# Mutations in a minibinder against FabA/FabZ

The target is beta-hydroxyacyl-(acyl-carrier-protein) dehydratase FabA/FabZ from Pseudomonadota.

Target sequence: MCPCSSDAAEPSTGFPFAVASLLPQSGRMVLIDKVLDAGDGHISVELTVRDDGLFSAPDHTVPAWVGLEFMAQAVAAYSGYQRKLRGEAIDLGFLLGTRHYQCSAGSFRCGAKLTVRAEKIIEAANDMVVFDCYLEGDNIQATSKLNLLMPQNSQKFLAGKGL

Starting binder: GVTVKIVKLDGPNKYRVTVEFEDDGKPRRFTMPITLPPETPLDDDPKILKAAVDHLKKENGEEVYFVNIFIQNKSSGELKLLRIYFAPSDSQQ

The predicted pose of the binder on its target:
């Protein structure tokens, strides 16, 4: 096969990991459905807003502030993907801050299909990382910056927590 | 449910977070000091919108309580999400 066929292969490759395998959450706490795309410093995920009572209200909506969790799970999936590429087990991060969360609506309709994009914009000393996050779907847009502490080994970090 | 108390400590952006819940009939209480980034402070008495705990058991047998705390600062309306975790051995009860 011709070596120059790389143009035909790149845009059509499927993502090799189920999103649940990238996340520390389990069961009903996994709110995102699949990874659309991931690379160095970025990830995009897709989800359908669930009507299972975990965050949904009786009027079949989910409050806009849940968008922060969709964004946090996108970031967690990015971290899990990077660890998978390095042959490492999935581990935990601390979400210590969110900045400038804005959503164009007060709630999401259950059944709405949303896309979340996360892009790493700062990597600081002491395992601090900042992501720009963007959510869109169902004529809704939301944005935020997420500040995370992502220790190399969460168990060693917890053992030293009295620091 | 899950009960969360956040107390401001001396020093910039320092807080003590206490989380209490029952896990399979066993009471659990966890406390962790945290320092938040200076760009993302909390009010002295912020509104706790929801807290959720997931009990995870890793493939290597390690166990953690994974805690999500949804918060709104009353002064600005700004929404916050804290995500922290505890080992079962950290329980104070």
């Amino acid at each position: 096969m011709c070596p120059c066929s790389s143009d035909a292969a790149e845009p059509s490759t499927g993502f090799p990991f189920a999103v649940a395998s990238l996340l520390p959450q389990s069961g009903r706490m996994v709110l995102i459905d699949k990874v659309l795309d991931a690379g160095d410093g970025h990830i995009s995920v897709e989800l359908t807003v669930r009507d299972d009572g975990l965050f949904s209200a009786p009027d079949h909506t989910v409050p806009a502030w849940v968008g922060l969790e969709f964004m946090a799970q996108a970031v967690a999936a990015y971290s899990g993907y990077q660890r998978k590429l390095r042959g490492e087990a999935i581990d935990l991060g601390f979400l210590l801050g969110t900045r400038h969360y804005q959503c164009s609506a007060g709630s999401f309709r259950c059944g709405a299909k949303l896309t979340v994009r996360a892009e790493k914009i700062i990597e600081a000393a002491n395992d601090m990382v900042v992501f720009d996050c963007y959510l869109e779907g169902d004529n809704i847009q939301a944005t935020s910056k997420l500040n995370l502490l992502m220790p190399q080994n969460s168990q060693k970090f917890l053992a030293g927590k009295g620091l | 449910g899950v009960t969360v108390k956040i107390v401001k400590l001396d020093g910039p952006n320092k807080y003590r977070v206490t989380v209490e819940f029952e896990d399979d009939g066993k009471p659990r209480r966890f406390t962790m000091p945290i320092t938040l980034p200076p760009e993302t402070p909390l009010d002295d008495d912020p509104k706790i919108l929801k807290a959720a705990v997931d009990h995870l058991k890793k493939e290597n047998g390690e166990e953690v309580y994974f805690v999500n705390i949804f918060i709104q600062n009353k002064s600005s309306g700004e929404l916050k999400l804290l995500r922290i975790y505890f080992a079962p051995s950290d329980s104070q009860q």

The structures here are computed rather than measured, so read every effect on binding as a prediction.

## F to M at position 70

What happens when the starting binder, the first incumbent, takes F to M at position 70?

The mutant ranks far worse. On binder strand 5, F70 rests against target F55, W65 and E69, whereas methionine reaches only W65. A flexible chain probably cannot cover this patch as a broad ring does.

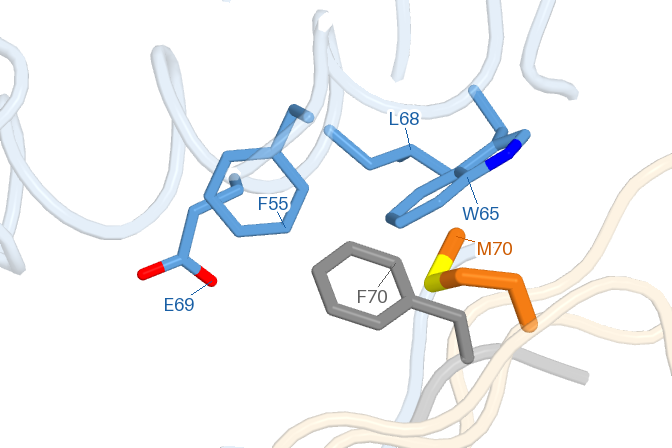
F to M at position 70, with the old side chain gray, the new one orange and target F55, W65, L68 and E69 blue. The close-ups each come from a single predicted structure, whose polar contacts are dashed; only those that persist from model to model count as bonds in the text.

## Y to V at position 85

How does Y to V at position 85, on strand 6, fare?

It underperforms in silico. Tyrosine lies across target L92, G93 and F94, and valine misses G93, perhaps for lack of reach. Binder K50 also loses its hydrogen bond to the target's L54 backbone.

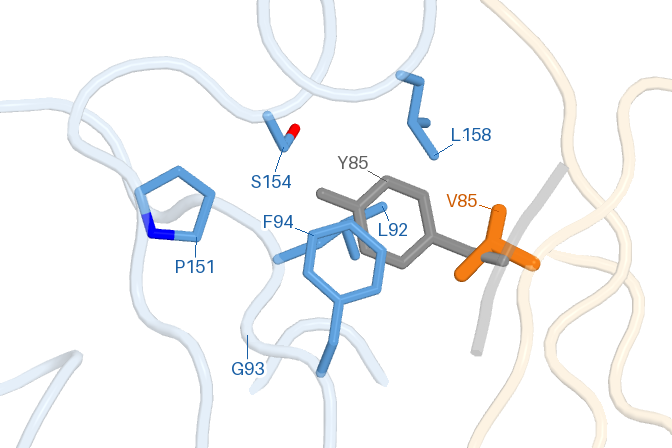
Y to V at position 85, beside target L92, G93 and F94.

## D to F at position 54, L to Y at position 56

What if strand 4 carries both D to F at position 54 and L to Y at position 56?

The pair comes out behind in the prediction. Position 54 gives up its hydrogen bonds with target S26 and meets F55, while position 56 trades target Q25 for L92. The lost polar contacts may matter, but neither mutation can be blamed alone.

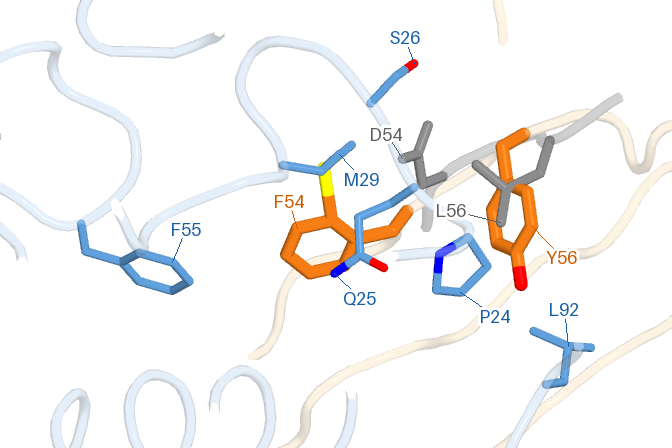
D to F at position 54 and L to Y at position 56, near target P24, Q25, S26, M29, F55 and L92.

## F to I at position 70

Where does F to I at position 70 rank?

It ranks far worse than the incumbent, and the binder cannot be placed reliably on the target. Isoleucine is hydrophobic, but its branched shape seems a poor substitute for a flat ring against target F55 and W65.

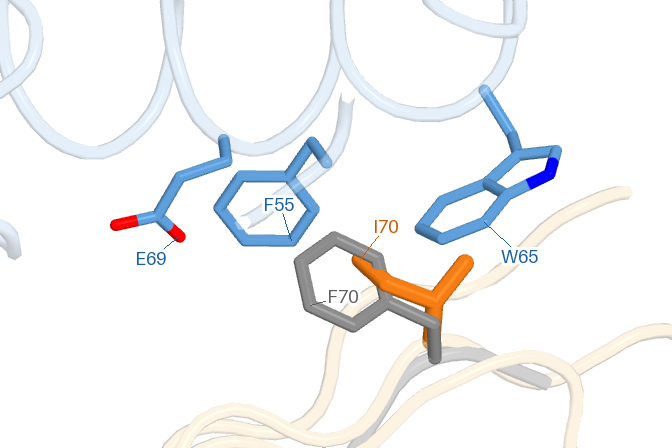
F to I at position 70, with target F55, W65 and E69.

## K to V at position 80

What does K to V at position 80 do?

This mutant ranks worse. On strand 6, K80 hydrogen-bonds to the target's T98 backbone, while valine only grazes target L68 and T98. Valine's side chain cannot form hydrogen bonds, which may explain the drop.

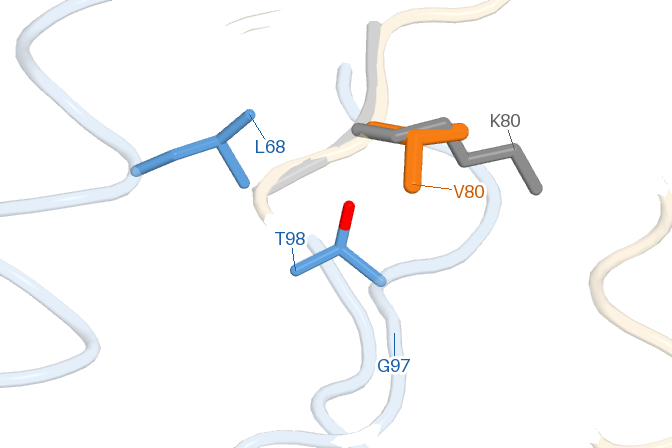
K to V at position 80, near target L68, G97 and T98.

## E to K at position 62

How does a charge reversal, E to K at position 62, compare?

It comes out about level, so the incumbent stays. This strand 5 residue leaves target Q155 and just brushes G162 and L163. Binder L56 gains target L92, while binder K58 loses its salt bridge to target D91, so gains and losses may cancel.

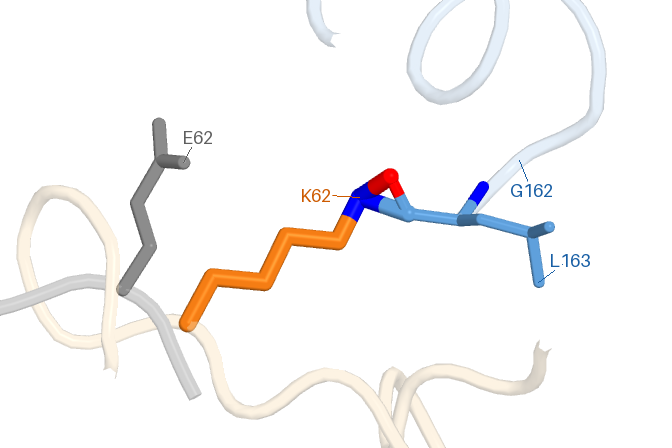
E to K at position 62, near target G162 and L163, with the old binder overlaid on the new pose.

## E to T at position 62, Y to N at position 85

What comes of pairing E to T at position 62 with Y to N at position 85?

The ranking is essentially unchanged, and neither mutation is kept. Threonine only skims target Q155. Asparagine, like valine before it, holds target L92 and F94 but loses G93. A level result could hide opposing effects.

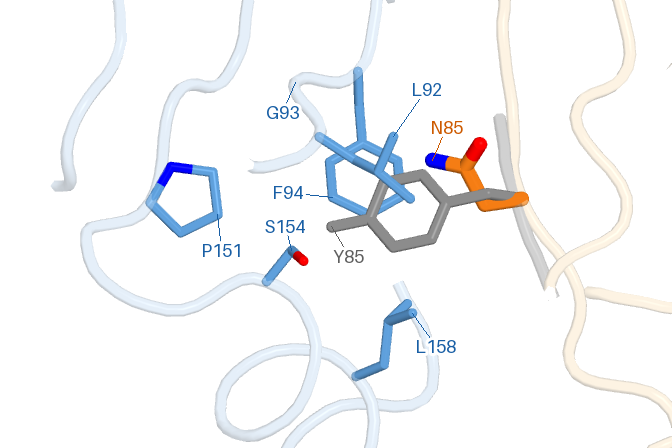
Y to N at position 85, beside target L92, G93 and F94.

## F to R at position 70

How does the binder respond to F to R at position 70?

It underperforms badly in silico, with no dependable bound arrangement. Arginine could in principle pair with target E69, but its charge is probably ill suited to the rings of target F55 and W65.

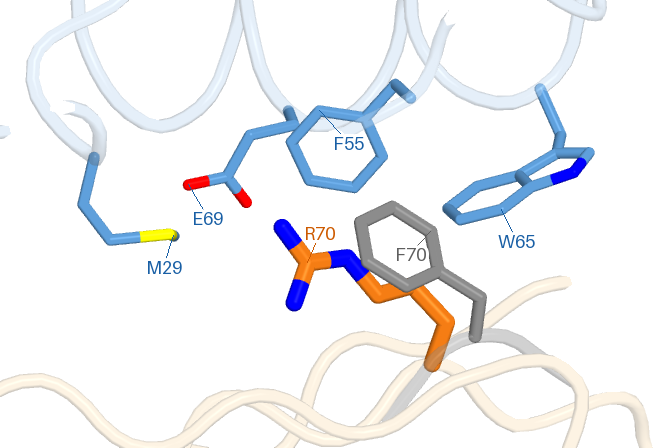
F to R at position 70, with target M29, F55, W65 and E69.

## F to L at position 70, Y to M at position 85

What about F to L at position 70 together with Y to M at position 85?

The prediction puts this mutant far behind and leaves its placement uncertain. It removes the rings facing both target W65 and target F94. Earlier mutants suggest that losing binder F70 could be enough, though this pair cannot separate the effects.

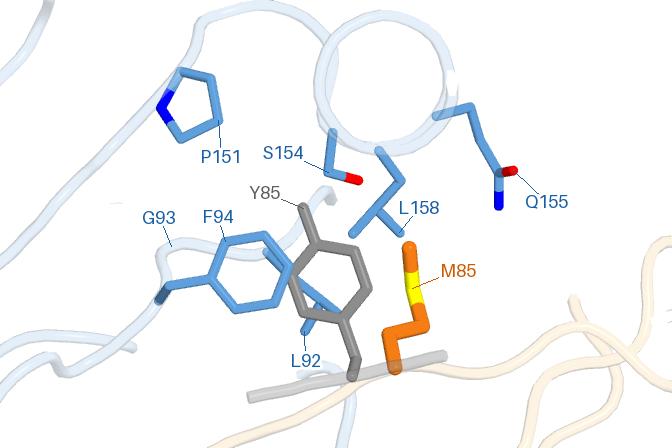
Y to M at position 85, near target L92, G93, F94 and L158.

## L to P at position 49, Y to R at position 85

How do L to P at position 49 and Y to R at position 85 fare together?

They rank far worse, and no trustworthy complex emerges. Proline may distort strand 4 where L49 meets target W65, and arginine brings charge toward the target's hydrophobic L92 and F94. Either could be responsible.

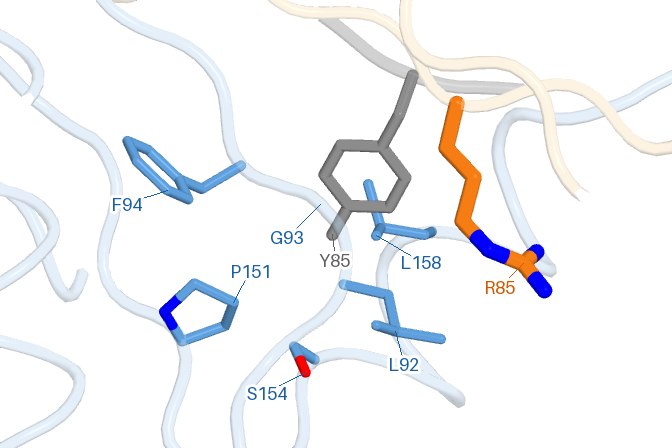
Y to R at position 85, beside target L92, G93 and F94.

## K to F at position 50

What is the effect of K to F at position 50, on strand 4?

The mutant comes out far behind in the prediction. Both side chains lie against target F55 and W65, but only lysine hydrogen-bonds to the target's L54 backbone. Binder L36, L79 and L82 also lose contacts along the target strand bearing L96 and T98. The rigid ring may fit less well than lysine's flexible chain.

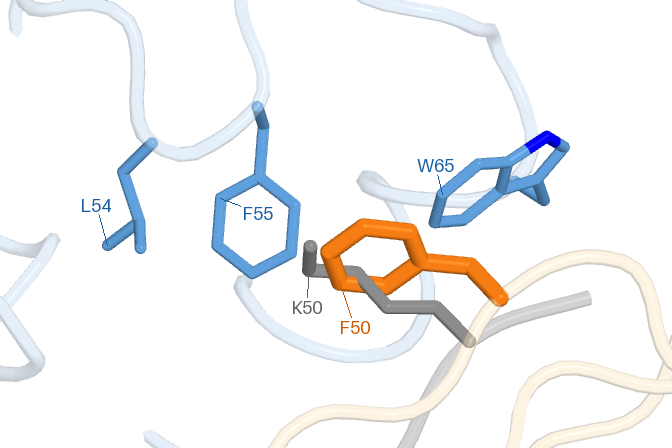
K to F at position 50, with target L54, F55 and W65.

## E to T at position 62

What does E to T at position 62 do by itself?

It outperforms the incumbent in silico and replaces it. Threonine stays against target Q155, binder V64 gains target L158, and binder Y85 hydrogen-bonds to the target's L95 backbone. A short, neutral side chain may let the binder settle against the helix carrying Q155 and L158.

In hindsight, asparagine at position 85 probably offsets this benefit in the earlier pair. The contacts that binder L36, L79 and L82 lose in the previous mutant go here too, so they alone cannot explain that drop.

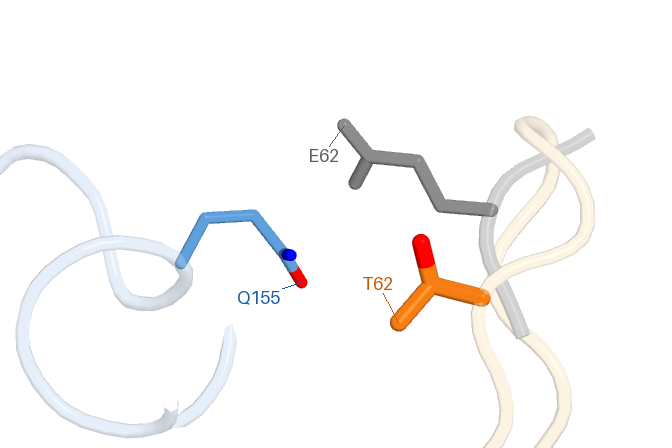
E to T at position 62, next to target Q155.

## E to N at position 78

With T62 carried forward, how does E to N at position 78 compare?

It ranks far worse. On strand 6, E78 hydrogen-bonds to the target's H100 backbone, whereas asparagine makes no lasting contact, perhaps because it is shorter and uncharged. Binder V64 also loses target L158.

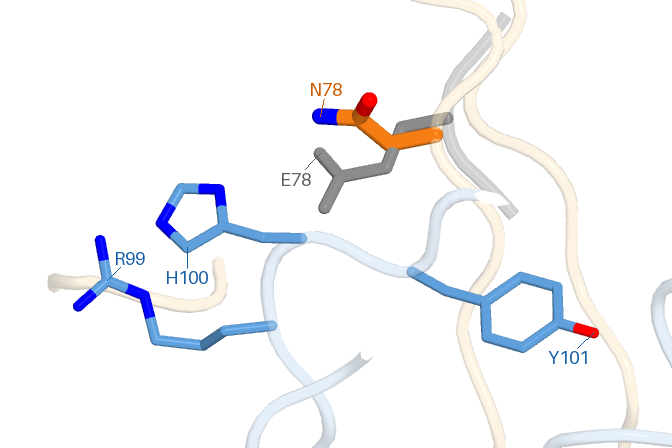
E to N at position 78, near target R99, H100 and Y101.

## L to F at position 49

What follows from L to F at position 49?

The mutant underperforms in silico. Either residue touches target W65. Some contacts appear elsewhere, including a hydrogen bond from binder N68 to target E69, but binder K50 loses target F55 and binder V64 loses target L158. The larger ring may shift how the binder sits.

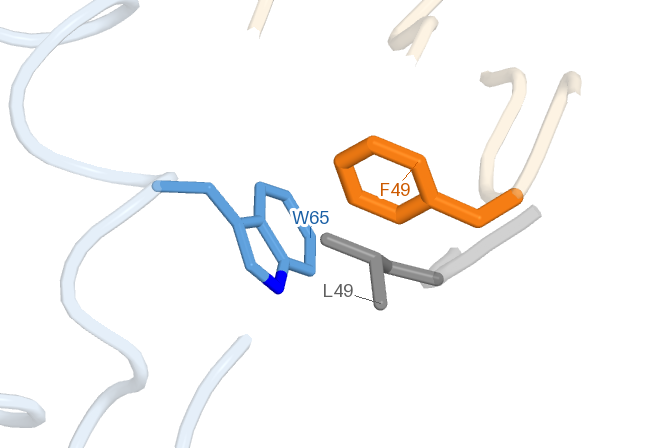
L to F at position 49, beside target W65.

## A to L at position 87

How does A to L at position 87, in a binder loop, fare?

It comes out ahead in the prediction and becomes the incumbent. Alanine has no consistent partner, while leucine reaches target L158. The longer side chain plausibly extends the hydrophobic contact with that helix.

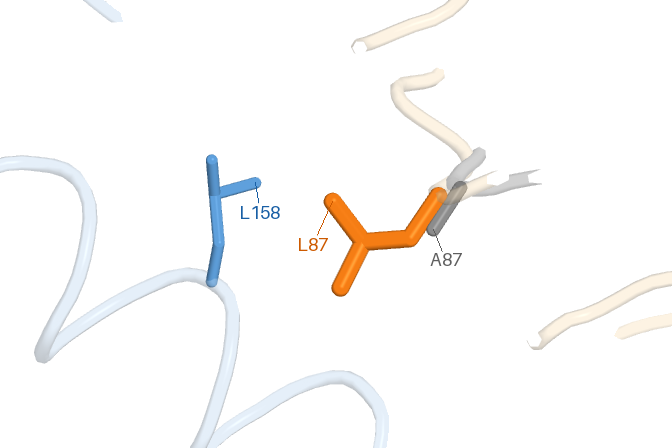
A to L at position 87, next to target L158.

## L to K at position 81

On the binder with T62 and L87, what does L to K at position 81 do?

It underperforms by a wide margin in silico. Lysine keeps this strand 6 position's contacts with target L68 and L95 and even adds a salt bridge to E69, while binder R83 stops resting against target L95. Burying a charge among leucines probably costs more than the bridge returns.

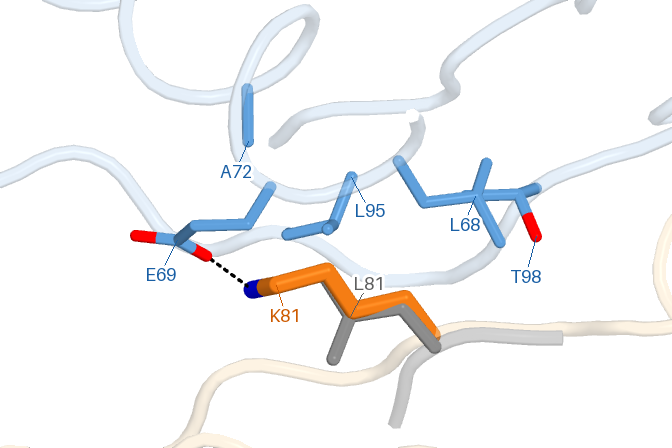
L to K at position 81, among target L68, E69, A72, L95 and T98.

## K to L at position 58, F to Q at position 66

What happens with K to L at position 58 plus F to Q at position 66?

This mutant ranks better, and both mutations are kept. On strand 4, lysine's faint contacts with target I90, D91 and L92 give way to leucine nestling against L92 and Q155. On strand 5, position 66 leaves target L92 and hydrogen-bonds to target Q25. Binder L36 and P37 also regain target L96. Each new side chain seems matched to its neighbors, but neither can be credited alone.

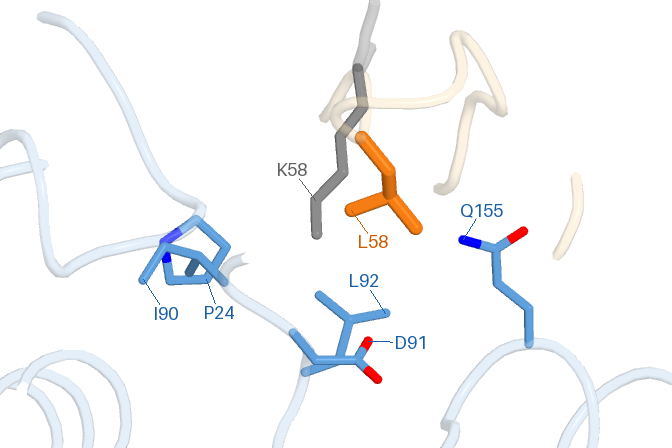
K to L at position 58, near target I90, D91, L92 and Q155.

## The resulting binder

The best design overall ranks far better than the start and has a confidently predicted interface. It carries K to L at position 58, E to T at position 62, F to Q at position 66 and A to L at position 87.

Final sequence: GVTVKIVKLDGPNKYRVTVEFEDDGKPRRFTMPITLPPETPLDDDPKILKAAVDHLKLENGTEVYQVNIFIQNKSSGELKLLRIYFLPSDSQQ

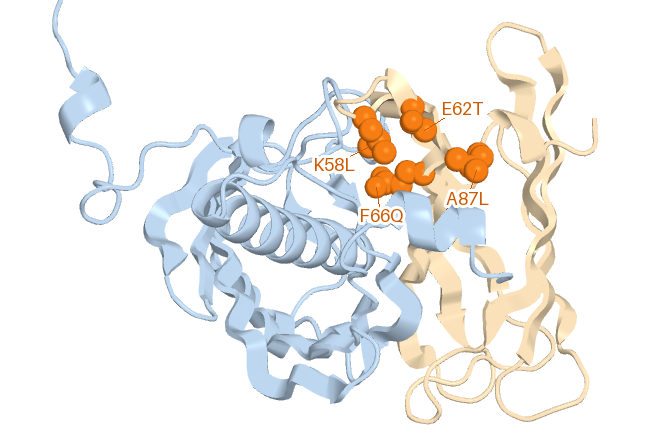
The whole final complex, with the target pale blue, the binder pale orange and the mutated side chains as orange spheres.

## What does this target want from a binder?

Above all, the predictions favor phenylalanine at binder position 70, against target F55, W65 and E69, with L49 and K50 sharing W65. Every tested mutant without that ring falls far behind.

Along binder strand 6, they favor hydrophobic L81 against target L68 and L95, and the broad ring of Y85 across target L92, G93 and F94. Binder E78 and K80 appear to need long side chains that can hydrogen-bond to the target backbone, although E78's bond is not seen in the final complex. Binder R83 pairs with target E69, but no mutant tests it.

Near the target's Q155 and L158, the predictions favor small, neutral T62 and hydrophobic L87 on the binder, along with the combination of L58 against target L92 and polar Q66 against target Q25.

They disfavor positive charge at binder positions 70 and 81, a small residue at 85, and new aromatic bulk at 49, at 50, or at 54 and 56 together.